Researcher: The target is a gluconate 2-dehydrogenase subunit 3 family protein from Devosia chinhatensis, possibly one domain of it: MSRRLFLGALAGLFSLSTSASAQDGASDAGSEMISTLKAFADVIVPADETPSAGDLNVHLLLIEQTRDRENYPALLAQGTAWLNQEAQRLGGTSFAGLDEADQLVIVRSAFTSEPQTLARVFADFLRQDILRLYYGQQAAWGPMMSMPPQPLGYQDVHLPPKRSA

The starting design is a 75-residue minibinder: SSYLFAYLVVMMPAEELKKLNKAEFKAKIRKFVRSNWNLMIMLGYFEDEVTEEELEETAEEAYNGFQRNQAREAQ

Co-folded model of the target and the binder:
């Protein structure tokens, strides 16, 4: 792909006639990206004795905190597109609509993809940032969780979860 | 493509873009373009950084296209 063609395509996104149909399509695609990110985050940190990453809106924090990072917004858009394409290959409609077993198949395949592929870069970057955002919130609440004489369950959450790469 | 459209909806909604003056609008577009370019470098499709001239020309083109689109919607 040439430099000029790529730059022209990016600029052209802002020249599109925004018919009601085009606006509806853009809104639906945005909602799909958000639900796909939530489902991915929930695979990385599923609910158990503590909330899932999605329950704590980690996917929304991720979007907001990466908005200004150079290649991250494009990574979010293209990586979630890849997740949904893989879901369709498995016979689903969307990644978020798959059962947990099929979601895990796709996510595991992303983590075993060759380095520098879209799927691998997406999975590695997002896992790191999802864990940081999730456990950063846990760290803020850690003293409150340790004030009552109880639960060793929080220490058990530190053990490698079976869904983590 | 539809996935780049989704990015615009989530990260740069038209309602927010309408509020920006030209300089503010172009600054957001330059960041958008650089982000997409750097991903293409990471994936191996481009080797060199996008130039300041390319960013400026692309941001101007996007601004003019957005303004034309907004004018059509106002009719």
């Amino acid at each position: 792909m040439s430099r000029r063609l790529f730059l022209g395509a990016l600029a052209g996104l802002f020249s599109l006639s925004t018919s009601a149909s085009a606006q509806d399509g853009a809104s639906d695609a945005g909602s799909e990206m958000i639900s796909t990110l939530k489902a991915f985050a929930d695979v990385i940190v599923p609910a158990d004795e503590t909330p899932s990453a999605g329950d704590l809106n980690v996917h929304l924090l991720l979007i907001e905190q990466t908005r200004d990072r150079e290649n991250y917004p494009a990574l979010l858009a293209q990586g979630t597109a890849w997740l949904n394409q893989e879901a369709q290959r498995l016979g689903g409609t969307s990644f978020a609509g798959l059962d947990e077993a099929d979601q895990l198949v796709i996510v595991r395949s992303a983590f075993t993809s060759e380095p520098q592929t879209l799927a691998r870069v997406f999975a590695d970057f997002l896992r790191q940032d999802i864990l940081r955002l999730y456990y950063g919130q846990q760290a803020a609440w850690g003293p409150m969780m340790s004030m009552p004489p109880q639960p060793l369950g929080y220490q058990d959450v530190h053990l490698p979860p079976k869904r983590s790469a | 493509s539809s996935y780049l459209f989704a990015y615009l909806v989530v990260m740069m909604p038209a309602e927010e873009l309408k509020k920006l003056n030209k300089a503010e609008f172009k600054a957001k577009i330059r960041k958008f373009v650089r982000s997409n370019w750097n991903l293409m470098i990471m994936l191996g499709y481009f080797e060199d950084e996008v130039t300041e001239e390319e960013l400026e020309e692309t941001a101007e083109e996007a601004y003019n296209g957005f303004q034309r689109n907004q004018a059509r919607e106002a009719q």

Where do they meet?

Modeller: The binder's helices cover a largely hydrophobic site, including target Phe6, Leu7, Leu10, Leu13 and Phe14 beside Arg3, and further target surface around Ala26, Ile63, Pro73 and Leu118. All structures and binding outcomes here are computed predictions, not measurements.

Researcher: What does Glu49Asp, in a binder loop, do?

Modeller: It comes out behind the starting design in the prediction. The backbone of Glu49 hydrogen bonds to target Arg3, whereas the candidate cannot be placed reliably. Aspartate keeps the backbone and the charge, so that contact doesn't explain the loss.

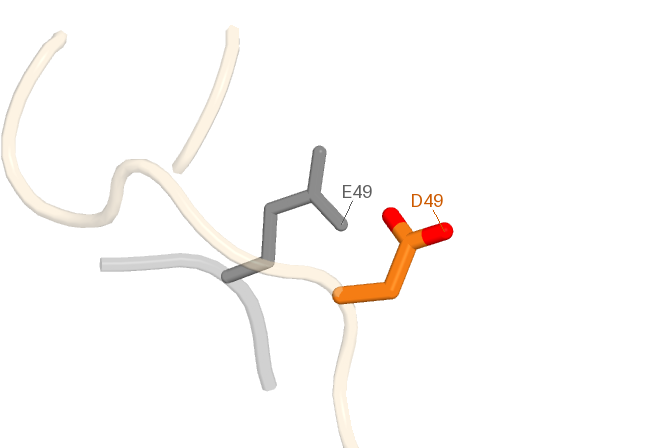
Binder Glu49Asp, with the old side chain gray and the new orange; target residues, blue in close-ups, are too distant to appear here. The close-ups each come from a single predicted structure, whose polar contacts are dashed; the discussion ignores those that don't recur across predictions.

Researcher: And Glu73Tyr, in helix 4?

Modeller: It is predicted to bind more weakly. Glutamate lies against target Thr18 and hydrogen bonds to it, but with tyrosine no dependable arrangement emerges. A bulky ring may suit this polar spot poorly.

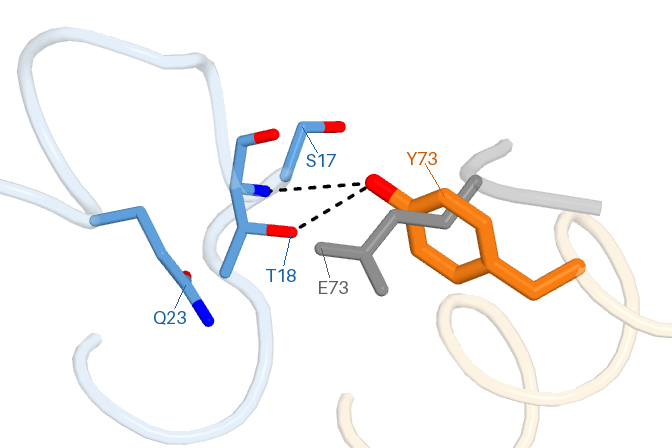
Binder Glu73Tyr with target Ser17, Thr18 and Gln23.

Researcher: What about Glu49Leu with Glu61Gly, in helix 4?

Modeller: This candidate falls behind in the prediction. In the starting design, Glu49 bonds to target Arg3 and Glu61 rests on target Ala11; afterwards the placement is uncertain. Glycine may loosen the helix, though either replacement could be responsible.

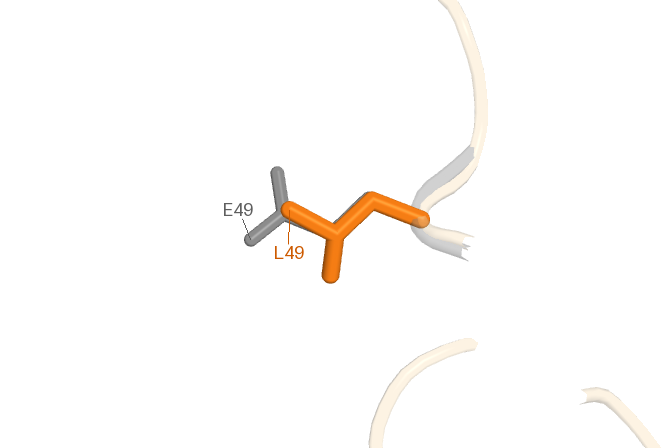
Binder Glu49Leu laid onto the earlier pose, with no target residue near enough to draw.

Researcher: How do Met11Lys in helix 1 and Asn38Gln in helix 3 fare?

Modeller: Predicted binding is weaker. Met11 sits among target Ile63, Arg67 and Pro73, and Asn38 hydrogen bonds to target Glu70. The candidate has no trustworthy pose. Lysine would bring positive charge near an arginine, a plausible cost that cannot be separated from the glutamine's effect.

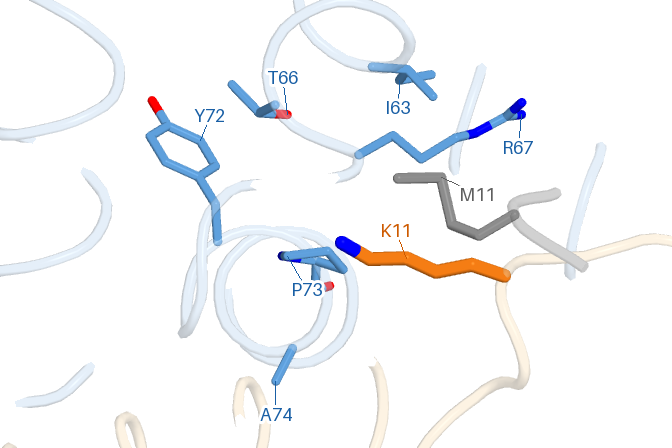
Binder Met11Lys laid onto the earlier pose, near target Ile63, Arg67 and Pro73.

Researcher: What happens with Tyr3Phe, in helix 1?

Modeller: It comes out level in the prediction, so the starting design remains the current lead. Either ring rests on target Ala81, suggesting the hydroxyl adds little. Binder Met11 loses touch with target Pro73 at no evident cost.

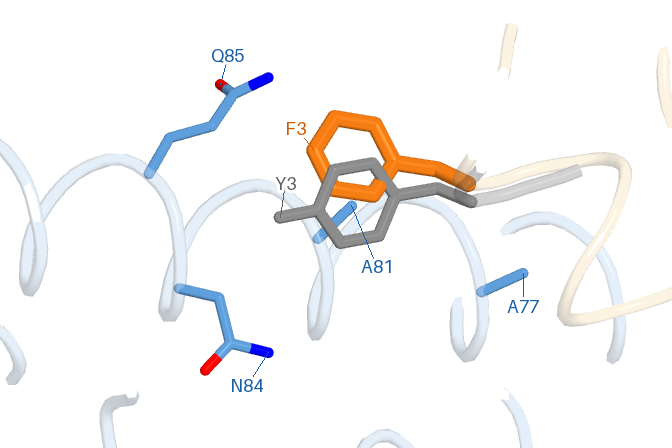
Binder Tyr3Phe with target Ala77, Ala81, Asn84 and Gln85.

Researcher: And Leu8Phe in helix 1 with Leu43Val in helix 3?

Modeller: Predicted binding is about the same, and neither is kept. Phe8 retains target Leu13 but gives up Phe14, while Val43 touches target Thr117 as well as Leu118. Elsewhere, binder Ala14 gains target Thr18, but packing on target Ala11, Met33 and Ile63 thins. The gains and losses may cancel.

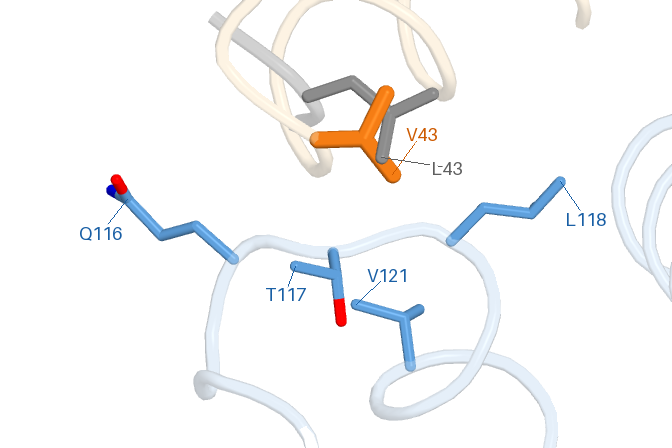
Binder Leu43Val with target Gln116, Thr117, Leu118 and Val121.

Researcher: How does Glu73Ser compare?

Modeller: It roughly ties with the current lead in the prediction. Serine loses the hydrogen bond and packing with target Thr18 and only grazes target Ser19, so that bond seems dispensable.

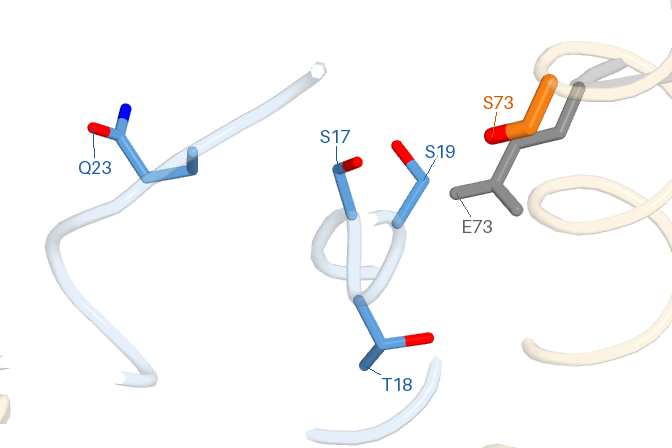
Binder Glu73Ser with target Ser17, Thr18, Ser19 and Gln23.

Researcher: And Glu73Asp?

Modeller: The prediction is essentially unchanged, and glutamate stays. Aspartate preserves both the bond and the packing with target Thr18. The position appears to tolerate small polar side chains better than a large ring.

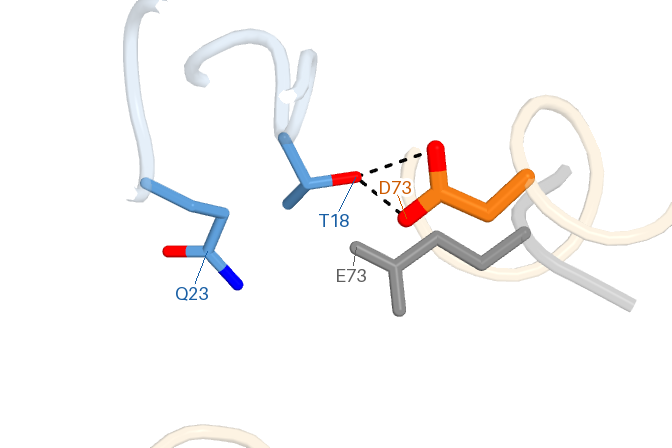
Binder Glu73Asp with target Thr18 and Gln23.

Researcher: What about Phe5Ile and Leu8Val, both in helix 1?

Modeller: This candidate is predicted to bind far more tightly and becomes the current lead. Ile5 keeps target Ala26 but releases Leu16, Val8 still meets target Leu13 and Phe14, and binder Met11 now reaches target Leu76. Smaller hydrophobic side chains may let the helix seat better, although neither replacement can be credited alone.

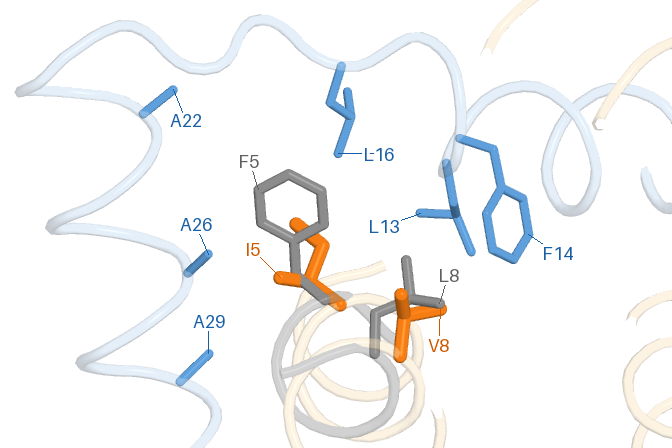
Binder Phe5Ile and Leu8Val with target Leu13, Phe14, Leu16 and Ala26.

Researcher: What comes of Tyr3Lys with Asn36Leu, in helix 3?

Modeller: The pair comes out far behind in the prediction. In the current lead, Tyr3 lies on target Ala77 and Gln78, and Asn36 on target Phe6 and Leu10. The candidate finds no reliable fit. Since phenylalanine is tolerated at position 3, losing the ring may matter, but so may the leucine.

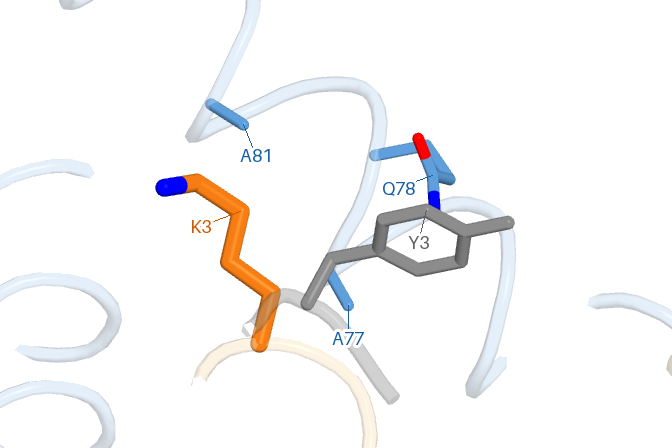
Binder Tyr3Lys with target Ala77, Gln78 and Ala81.

Researcher: And Leu43Met?

Modeller: It comes out ahead in the prediction and is carried forward. Like leucine, methionine only brushes target Gln78 and Leu118, and binder Glu73 stops resting on target Thr18. These contacts don't account for the gain.

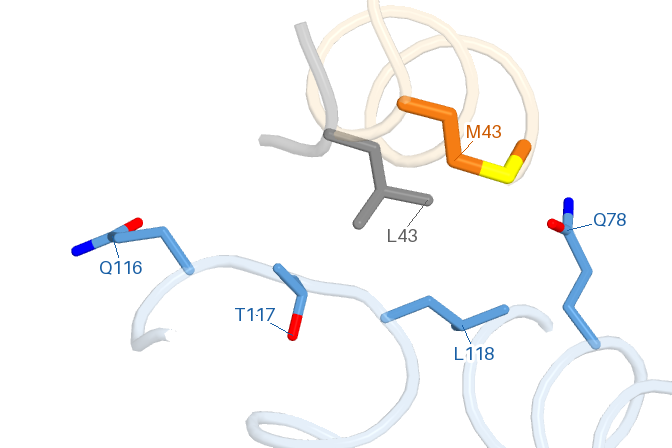
Binder Leu43Met with target Gln78, Gln116, Thr117 and Leu118.

Researcher: How about Tyr7Phe in helix 1 with Lys31Gln in helix 3?

Modeller: Much weaker binding is predicted. Tyr7 covers target Pro73, Ala74 and Ala77, whereas Phe7 has no lasting contact. Lys31 hydrogen bonds to the backbone of target Asp68, while Gln31 merely skims target Asp68 and Glu70. Binder Asn38 also loses target Asn71. The hydroxyl, the lysine's amine or both may help position this face.

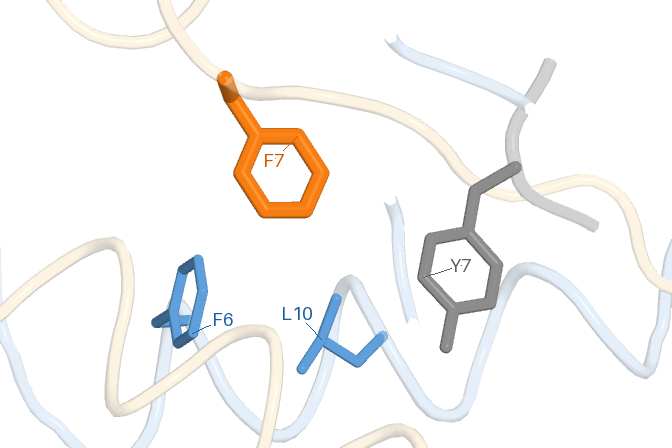
Binder Tyr7Phe near target Phe6 and Leu10, with the old binder laid onto the new pose.

Researcher: What do Met11Tyr and Arg72Leu, in helix 4, give?

Modeller: They are predicted to bind more tightly, and both join the current lead. Tyr11 keeps methionine's packing on target Ile63, Arg67 and Pro73, drops Leu76, and hydrogen bonds through its own backbone to Arg67. Arg72 scarcely reaches target Ser15, and Leu72 has no consistent partner. Binder Asn36 gains a hydrogen bond to target Gln78, while binder Lys28 loses a salt bridge to target Asp68. The ring may fit well against proline and arginine, but its contribution isn't isolated.

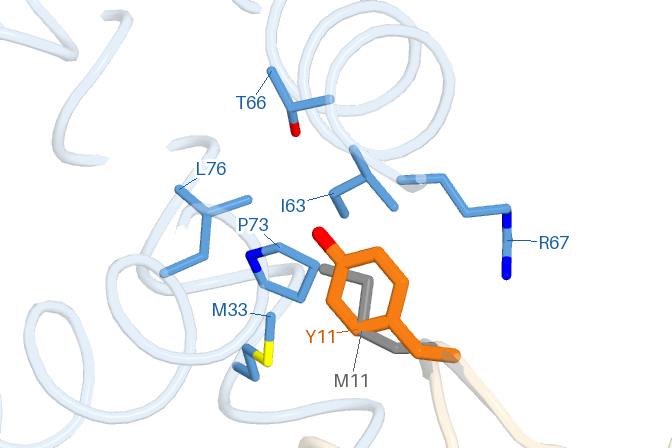
Binder Met11Tyr with target Ile63, Arg67, Pro73 and Leu76.

Researcher: And Met42Gln in helix 3 with Phe46Leu in the following loop?

Modeller: That candidate drops far behind in the prediction. Met42 nestles against target Leu118 and Val121, and Phe46 against target Met1, Arg3 and Phe6. After the replacements, the complex is poorly defined. Added polarity at one patch or a missing ring at the other could be the cause.

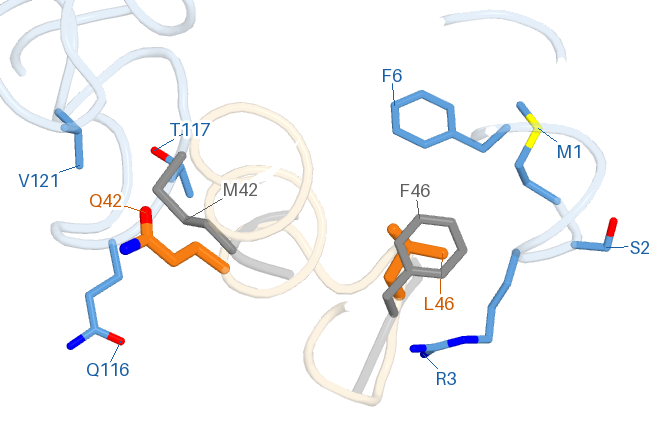
Binder Met42Gln and Phe46Leu laid onto the earlier pose, near target Met1, Arg3, Phe6 and Val121.

Researcher: What does Glu49Lys do?

Modeller: It is predicted to bind far more weakly. The current lead has the backbone bond to target Arg3, but the candidate has no credible placement. Reversing the charge might repel that arginine, yet aspartate also loses, so charge alone is insufficient. Glutamate may help shape the loop.

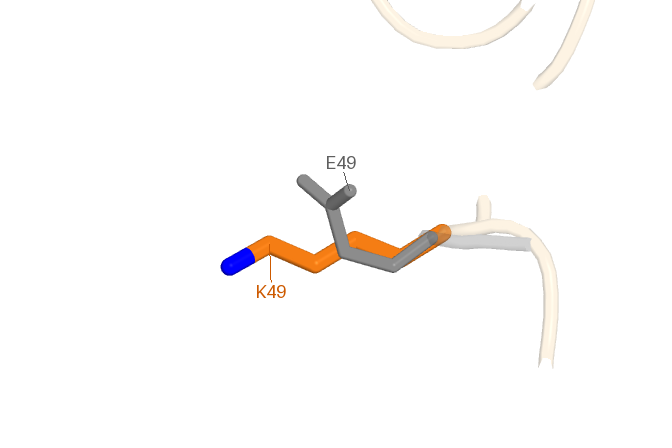
Binder Glu49Lys laid onto the earlier pose, with no target residue near enough to draw.

Researcher: How about Phe32Leu in helix 3 with Phe66Tyr in helix 4?

Modeller: The prediction puts them far behind. Phe32 spans target Leu10, Leu13 and Phe14, whereas Leu32 reaches only Phe14. Phe66 shares a backbone-to-backbone hydrogen bond with target Phe14, but Tyr66 holds no stable contact, and the binder shifts. Either reduced hydrophobic bulk or the added hydroxyl could disturb this cluster.

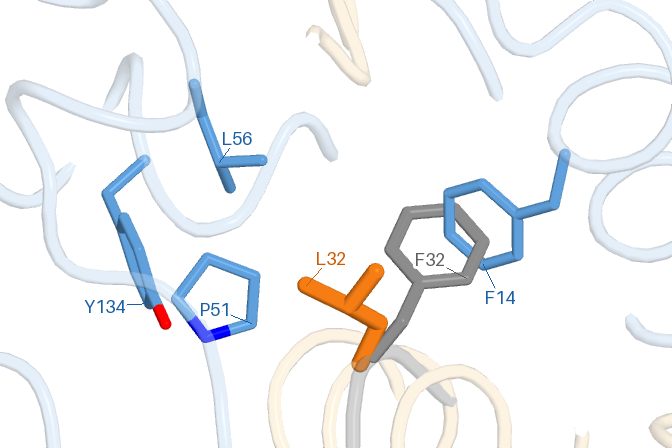
Binder Phe32Leu near target Phe14, Pro51, Leu56 and Tyr134, with the old binder laid onto the new pose.

Researcher: And Ser35Arg with Asn38Gln, both in helix 3?

Modeller: Predicted binding is much weaker. Ser35 lightly touches target Asn71 and Ala74, and Asn38 hydrogen bonds to that asparagine. The candidate docks differently: Arg35 forms a salt bridge with target Asp48 and hydrogen bonds to target Thr50 and the Pro46 backbone, while Gln38 lacks a steady partner. Asn38Gln appears in both this and an earlier losing pair, making it suspect, though it is never seen alone.

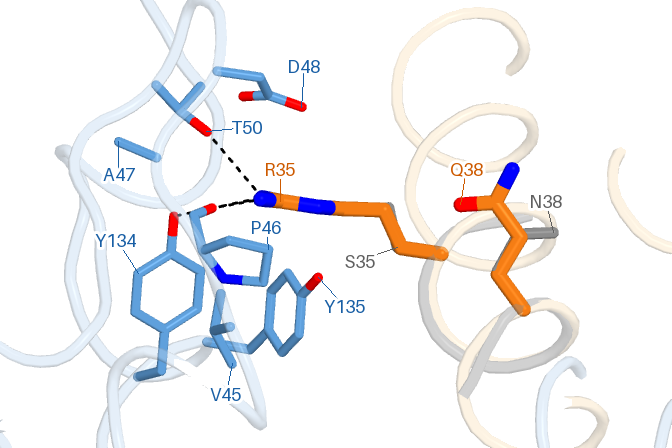
Binder Ser35Arg and Asn38Gln near target Pro46, Asp48 and Thr50, with the old binder laid onto the new pose.

Researcher: What about Leu17Arg, in helix 2, with Glu73Leu?

Modeller: It comes out far behind in the prediction. Arg17 keeps leucine's contact with target Phe14 and adds hydrogen bonds to the target backbone at Phe14 and Leu16. Position 73 moves from target Thr18 to Ser17. Binder Phe25 and Lys28 gain target Phe14, but binder Val8 and Ala62 lose it, and binder Phe32 loses target Leu13. The new bonds may not repay the disturbed packing, or leucine may be unwelcome at position 73.

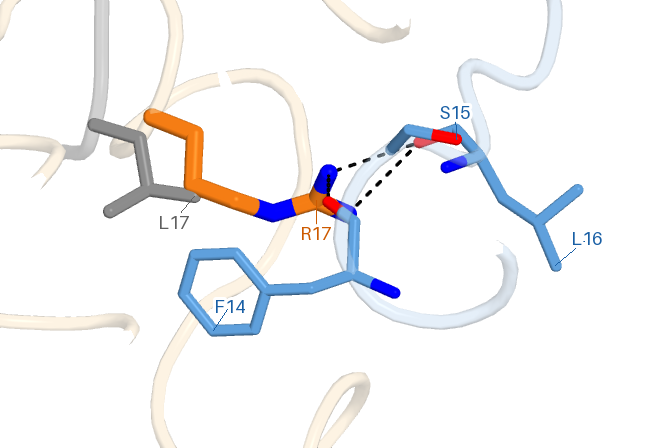
Binder Leu17Arg with target Phe14, Ser15 and Leu16.

Researcher: Which design is best overall?

Modeller: The one carrying Phe5Ile, Leu8Val, Met11Tyr, Leu43Met and Arg72Leu, predicted to bind far more tightly than the start: SSYLIAYVVVYMPAEELKKLNKAEFKAKIRKFVRSNWNLMIMMGYFEDEVTEEELEETAEEAYNGFQRNQALEAQ

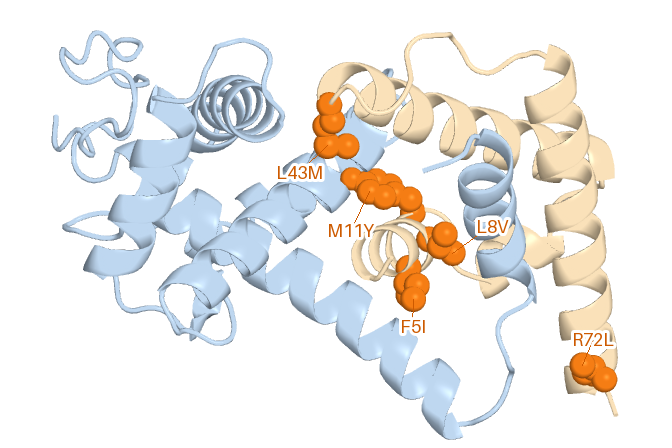
The final complex, with the target pale blue, the binder pale orange and side chains that differ from the start as orange spheres.

Researcher: So what does this target want from a binder?

Modeller: The predictions favor hydrophobic cover for the target's exposed nonpolar helix. Binder Val8, Leu17, Phe32 and Ala62 gather around target Phe14, while binder Trp37 and Phe46 cover target Arg3 and Phe6, and binder Met42 meets target Leu118 and Val121. Along helix 1, they favor compact hydrophobic residues at 5 and 8, a ring at 3, and tyrosines at 7 and 11, though much of that evidence comes from pairs. Single replacements support methionine at 43 and glutamate at 49. The favored design also keeps binder Glu54's salt bridge to target Arg3 and binder Asn38's hydrogen bond to target Asn71, while position 73 accepts glutamate, aspartate or serine.

The predictions argue against tyrosine at 73 and against replacing Glu49. Less certainly, they disfavor putting charged or polar groups at hydrophobic contacts, shrinking Phe32 or Phe46, and gaining hydrogen bonds at the expense of the established packing.